Biochemist: The target is a cupin from Bacillota, with this sequence: MSLSNIDETKIVTLPDGLYKNVQGQVLISPANGSDENVLRLFHIAQGGFSANHEHDFPHYIYVLEGEGTIELNHEKFPIRAGSYAFVPNNAQHQLVNTATTGQTLKFLCMVPVEGHKGFPE

The starting binder is a nanobody: QVQLQESGGGLVQAGGSLRLSCAASGSLSGVQGNGWYRQAPGKEREFVAAIINDGRTNYADSVKGRFTISRDNAKNTVYLQMNSLKPEDTAVYYCAVNGRGEPYKFYWGQGTQVTVSS

A model of the two together, with the target as the first chain:
Amino acid sequence: MSLSNIDETKIVTLPDGLYKNVQGQVLISPANGSDENVLRLFHIAQGGFSANHEHDFPHYIYVLEGEGTIELNHEKFPIRAGSYAFVPNNAQHQLVNTATTGQTLKFLCMVPVEGHKGFPE
Amino acid sequence: QVQLQESGGGLVQAGGSLRLSCAASGSLSGVQGNGWYRQAPGKEREFVAAIINDGRTNYADSVKGRFTISRDNAKNTVYLQMNSLKPEDTAVYYCAVNGRGEPYKFYWGQGTQVTVSS
């Protein structure tokens, strides 16, 4: 059993290139005893974006703060606080912070453990 | 398994140009993107440029406007055109790819030396 707060959770920076201005926090993982899924919190700063890619595991996404777009199979949809999305296996996707005010796009992202392999430390 | 072979490095005077090539061979299902990174002696490897499957590009601030990344899908080759070179661009340049199913893992080439003299 684990209970904590993001104020006490390590922040890691995702590598520039396929990502831009992205930081992540691992909230729940096998380190907490979660054997099947990993819950992460992502922060995309202004002008930033997640990788534009596809893979053989899904994402479960809930937007906490900010505004932007999510691209799903090459169609773009607006997202904001309260938006949620399921990205199935092999669906192309990218999240983009489109705010002009400096606001960070924050979202929860859950993946199966195999989708977390190689995540930066 | 994927293999990356960089070429086009060398010695050039400041203000000059070089074009780096990275040929990819082998099996990598669903390559998501290609990039160039560089490492100067005593420094950490740093991002230079990336191009993803849909053609979008991203550049480090230090090279924006001077370097251009491009891809020839028929030849499975990625290029880095480096113009207006400065001594600060001296480094070993590495090609990297990111594969489908491994969103945080990069496969690296052996590197090619670029030396810019004043």

Where do they meet?

Structural biologist: Mostly at target loops. Numbering each chain sequentially, the binder's CDR3 reaches target Tyr19, Arg40, Glu54, Phe57 and the stretch from Gly118 to Pro120. CDR1 meets target His53, CDR2 meets Asn52 and Glu71, and the framework covers Asp16 and Gly17. All these complexes are models, and every outcome is predicted rather than measured.

Biochemist: Call the best design so far the reference. What does the replacement K105I do to the starting design?

Structural biologist: It ranks far lower. Binder Lys105, in CDR3, has no consistent contact with the target, yet the isoleucine variant cannot be placed reliably. The contacts don't explain the drop.

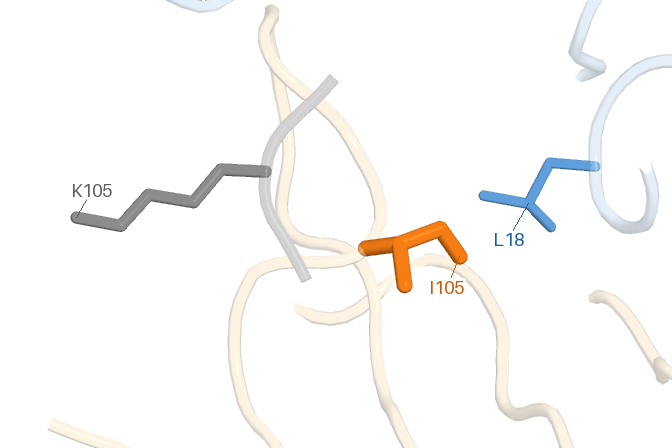
K105I overlaid on the reference pose near target Leu18, with the old side chain gray, the new one orange and target residues blue. These views use one predicted model apiece and draw its polar contacts as dashes; some don't hold up in repeat predictions, and the text doesn't count them.

Biochemist: And P103T, in the same loop?

Structural biologist: The modelled interface deteriorates. Binder Pro103 rests against target Phe57, whereas threonine leaves the binding position uncertain. Proline's ring may both shape the loop and offer a nonpolar surface to the aromatic side chain.

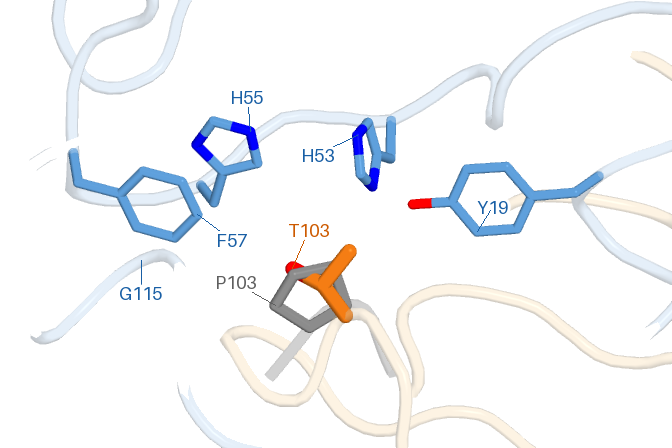
P103T beside target Tyr19, His53, His55 and Phe57.

Biochemist: What about R100F together with Y104K?

Structural biologist: That trial ranks far lower. In the reference, binder Arg100 lies against target Glu54 and hydrogen-bonds to Asn90. Binder Tyr104 nestles among target Tyr19, Gly118, Phe119 and Pro120 and hydrogen-bonds to Arg40. The variant has no dependable pose, and the two CDR3 replacements cannot be judged separately.

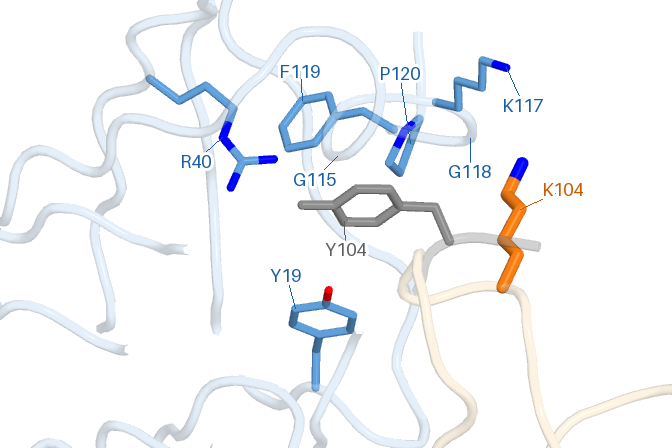
Y104K among target Tyr19, Arg40, Phe119 and Pro120.

Biochemist: How does Y104R fare alone?

Structural biologist: The modelled interface deteriorates sharply, and no convincing complex emerges. Arginine would replace the binder's aromatic ring with a positive charge, in a largely nonpolar patch beside target Arg40, which is probably a poor match.

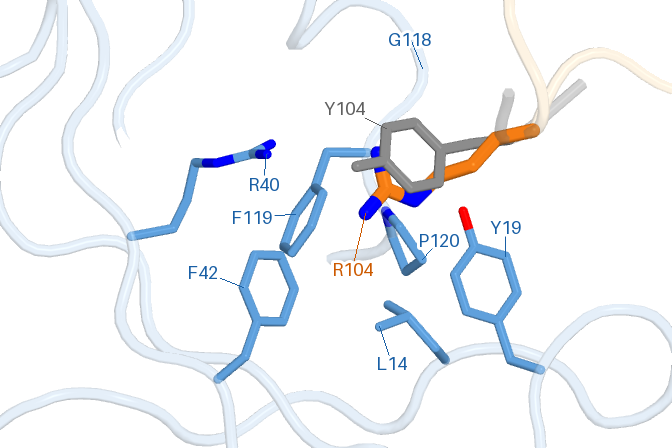
Y104R overlaid on the reference pose, near target Tyr19, Arg40 and Phe119.

Biochemist: What happens with G101N?

Structural biologist: The design ranks far higher and becomes the reference. Binder Gly101, in CDR3, only grazes target Glu54 through Phe57. Asparagine sits against target Asp56 and hydrogen-bonds to its backbone, plausibly anchoring the loop. That apparently outweighs losing the hydrogen bond from binder Tyr37 to the backbone of target Asp16.

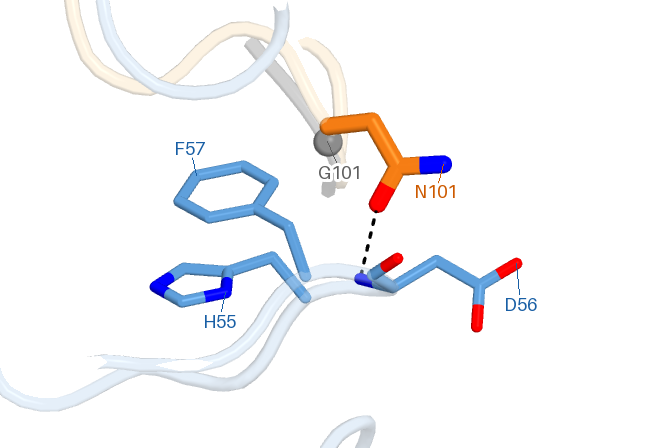
G101N beside target His55, Asp56 and Phe57.

Biochemist: And R56Y, in CDR2?

Structural biologist: It ranks lower. Binder Arg56 forms a salt bridge with target Glu71, though it also lies near the positive Lys76. Tyrosine leans on target Asn52 instead. Contacts appear elsewhere, including binder Tyr37's hydrogen bond again, but seemingly don't make up for the lost charge pair.

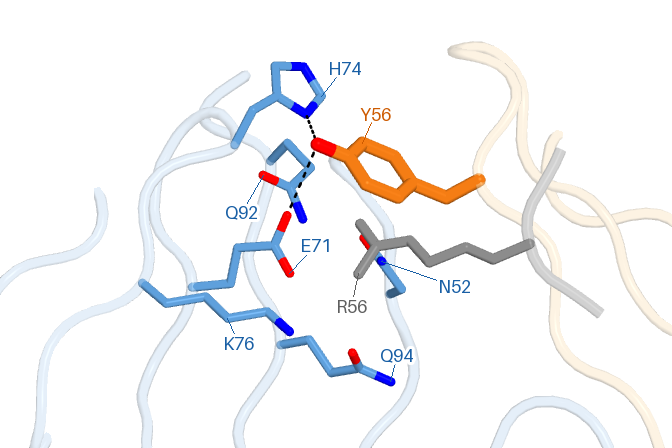
R56Y with target Asn52, Glu71 and Lys76.

Biochemist: What does Y104L do?

Structural biologist: The modelled interface deteriorates. Leucine keeps the packing with target Tyr19, Phe119 and Pro120 and adds Leu14, but loses Gly118 and the hydrogen bond to Arg40. Hydrophobic bulk appears to do only part of tyrosine's job.

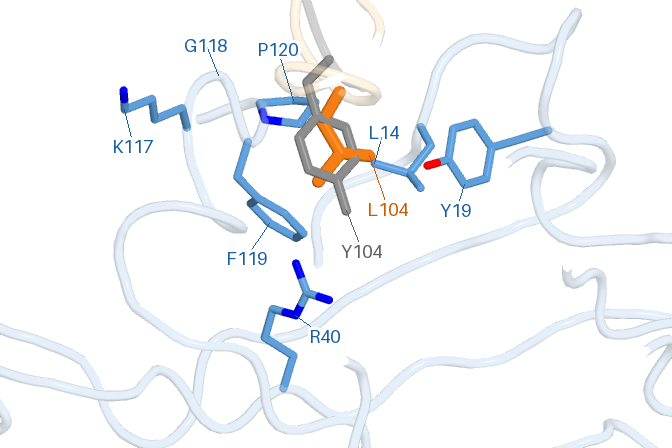
Y104L among target Leu14, Tyr19, Arg40, Phe119 and Pro120.

Biochemist: How about R56K with N101P?

Structural biologist: The pair ranks far lower, with no trustworthy placement of the binder. Lysine keeps the charge that pairs with target Glu71 but has less reach. Proline removes the amide that bonds to target Asp56 and restricts the backbone. Either or both could be responsible.

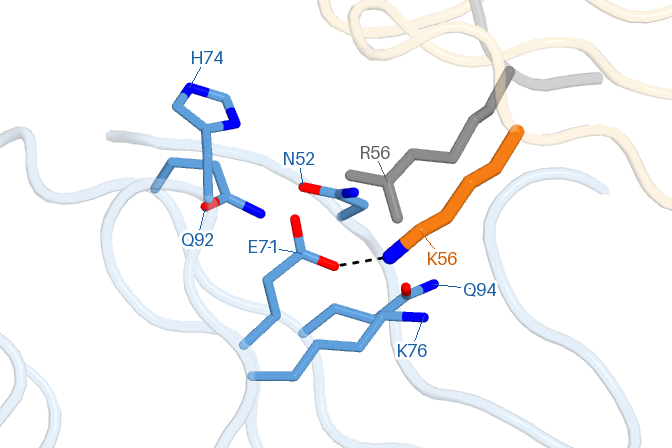
R56K near target Asn52, Glu71 and Lys76.

Biochemist: And N58D?

Structural biologist: This trial ranks lower. Binder Asn58, in CDR2, lies against target Phe49, while aspartate trades that contact for a salt bridge with target Lys20. A neutral amide may suit the aromatic neighbour better, since shielding a charge from water is costly.

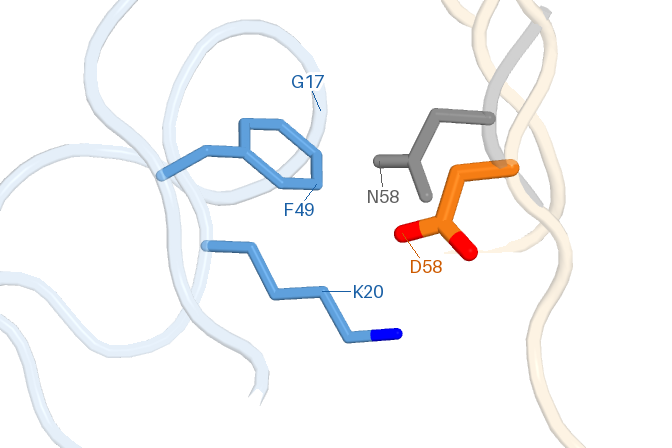
N58D with target Gly17, Lys20 and Phe49.

Biochemist: What comes of N98F, in CDR3?

Structural biologist: The modelled interface improves, making this the reference. Both side chains touch target Leu18, but phenylalanine is probably the better partner for that nonpolar residue. Binder Tyr37 regains its bond to target Asp16, binder Asn101 meets target His55, and binder Phe106 meets target Pro15. Some packing is lost, including binder Ile52 against target Asn52.

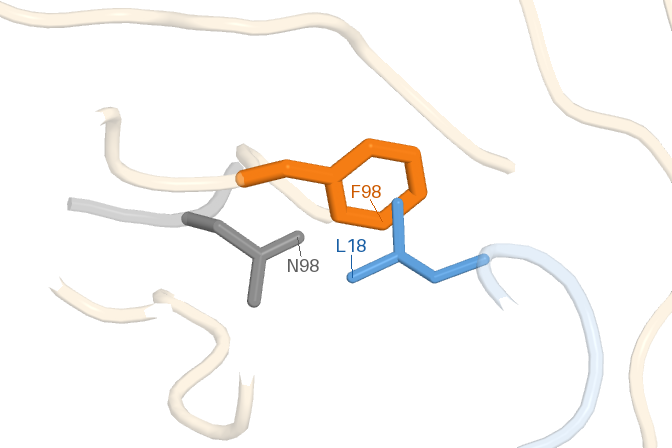
N98F beside target Leu18.

Biochemist: And Y104V?

Structural biologist: It ranks far lower, and the binder's position becomes unclear. Short, branched valine probably cannot span the patch between target Tyr19 and Pro120 as leucine does, and it has no hydroxyl for target Arg40.

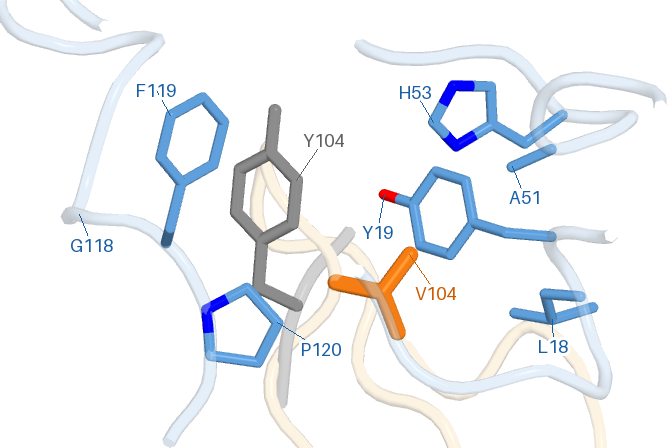
Y104V with target Tyr19, Gly118, Phe119 and Pro120.

Biochemist: What does N101L change?

Structural biologist: The modelled interface deteriorates greatly. In this reference, binder Asn101 hydrogen-bonds to both the backbone and side chain of target Asp56. Leucine, though similar in size, makes no lasting contact, and binder Arg100 loses its bond to target Asn90. This suggests that the polar amide matters more than filling space.

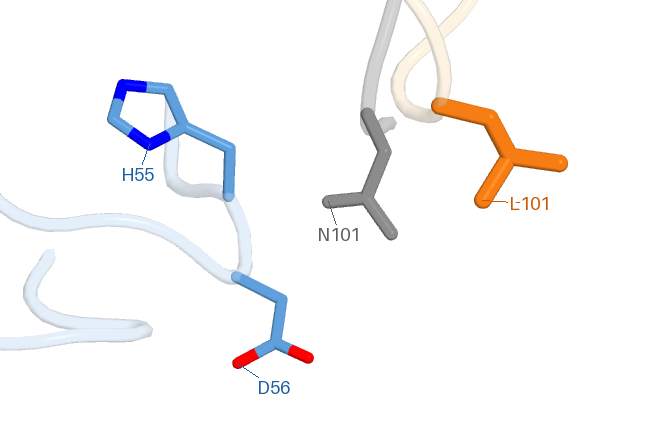
N101L beside target His55 and Asp56.

Biochemist: How does P103V compare?

Structural biologist: It ranks lower. Valine keeps proline's contacts with target His53 and Phe57, adding His55 and a hydrogen bond from its own backbone to target Tyr19. Binder Asn101 loses touch with target His55. These contacts don't readily explain the result, so proline's rigidity may be what counts.

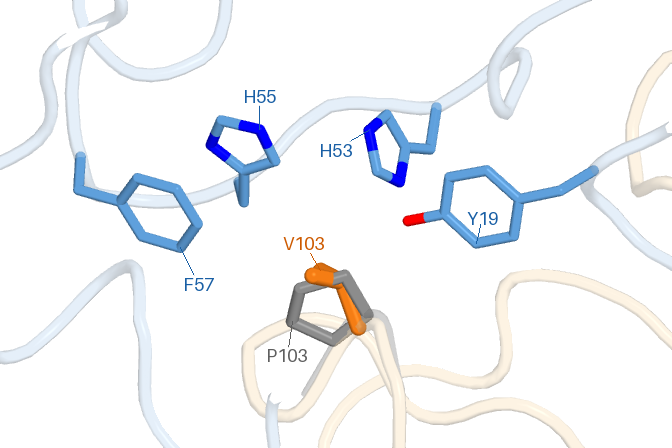
P103V among target Tyr19, His53, His55 and Phe57.

Biochemist: What about G33A combined with K105I?

Structural biologist: The modelled interface improves, and both replacements enter the reference. Neither old residue has a persistent target contact. Now binder Ala33, in CDR1, brushes target Leu18, and binder Ile105 lies against target Lys117 and Gly118. Binder Glu102 also gains a salt bridge with target Lys117, and binder Tyr104 reaches target His116.

K105I alone ranks far lower in the starting design, so its effect seems to depend on context. Here the binder also carries Ala33, Phe98 and Asn101, and neither new replacement can take sole credit.

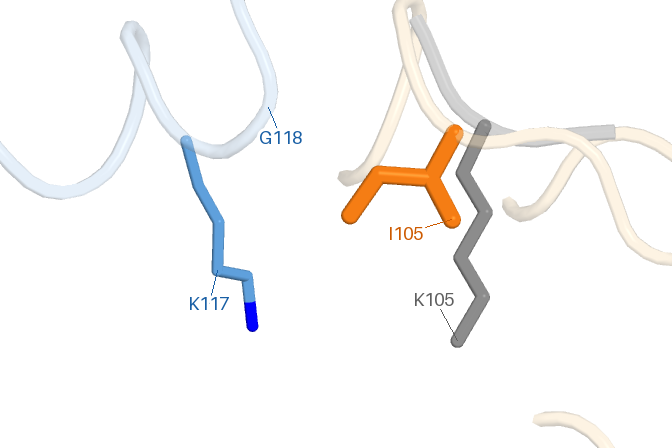
K105I beside target Lys117 and Gly118.

Biochemist: And R100K with F106D?

Structural biologist: That design ranks far lower. Binder Arg100 forms salt bridges with target Glu54 and Asp56, touches His55 and hydrogen-bonds to Asn90. Lysine keeps only the Asp56 bridge. Aspartate at binder position 106 loses phenylalanine's contact with target Pro15. The binder also shifts, pulling its Asn101 off target Asp56. Losing arginine's broad bonding group, the aromatic ring, or both could explain this.

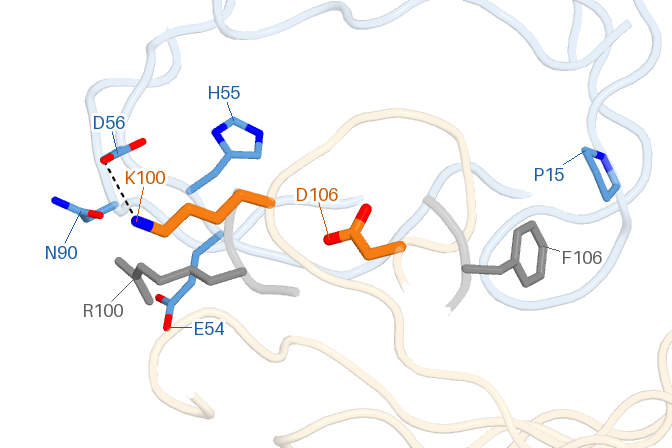
R100K and F106D with target Pro15, Glu54, Asp56 and Asn90.

Biochemist: What do Q32H and N34M do together in CDR1?

Structural biologist: The modelled interface deteriorates steeply. Histidine keeps binder Gln32's contact with target His53 and adds a hydrogen bond to the backbone of target Asn52. Binder position 34 has no regular target partner before or after. With further contacts gained elsewhere, the interface offers no clear explanation.

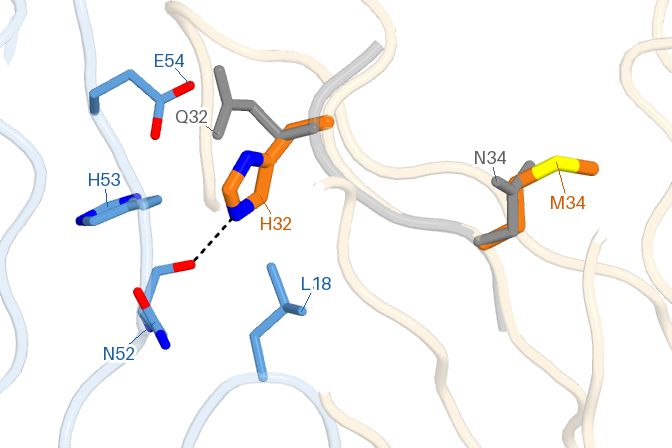
Q32H and N34M near target Leu18, Asn52, His53 and Glu54.

Biochemist: And R56S with P103W?

Structural biologist: The trial ranks far lower and yields no reliable binding arrangement. Serine cannot form the salt bridge with target Glu71, and tryptophan may be too bulky where proline meets target His53 and Phe57. Their effects aren't separated.

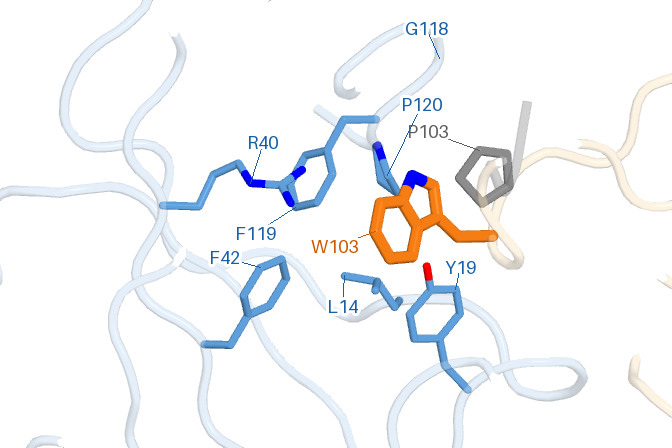
P103W overlaid on the reference pose, with target Tyr19, Arg40, Phe42 and Phe119.

Biochemist: Which design is best overall?

Structural biologist: The one carrying G33A, N98F, G101N and K105I. It ranks far higher than the start, and its interface is predicted with confidence. Its sequence is: QVQLQESGGGLVQAGGSLRLSCAASGSLSGVQANGWYRQAPGKEREFVAAIINDGRTNYADSVKGRFTISRDNAKNTVYLQMNSLKPEDTAVYYCAVFGRNEPYIFYWGQGTQVTVSS

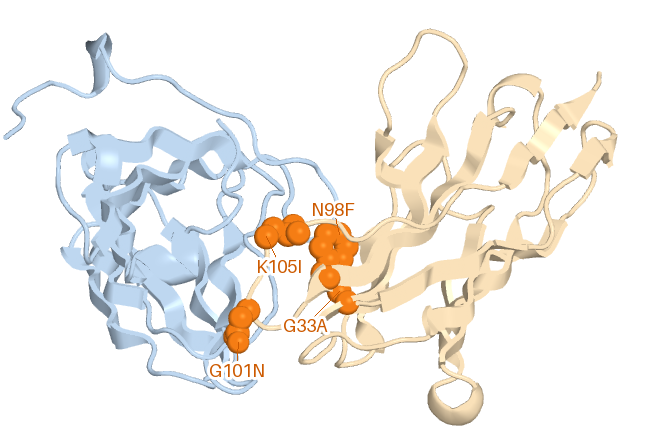
The final complex, with the target pale blue, the binder pale orange and side chains that differ from the start as orange spheres.

Biochemist: So what does this target want from a binder?

Structural biologist: The predictions favor an interface carried mainly by CDR3. The clearest preferences are binder Tyr104, combining aromatic packing with a hydrogen bond to target Arg40, and binder Asn101, whose amide bonds to target Asp56. They also favor nonpolar binder Phe98 against target Leu18, and compact, rigid binder Pro103 against target Phe57. In CDR2, they favor positive Arg56 opposite target Glu71, and neutral Asn58 beside target Phe49.

Support for binder Arg100 at the acidic loop, Phe106 on target Pro15, and binder Ala33 with Ile105 comes from paired replacements, so it is less certain.

The predictions argue against charged or aliphatic residues at binder position 104, leucine at 101, and giving up the proline at 103 or the arginine at 56. Extra contacts alone are a poor guide, since several variants gain them and still rank lower.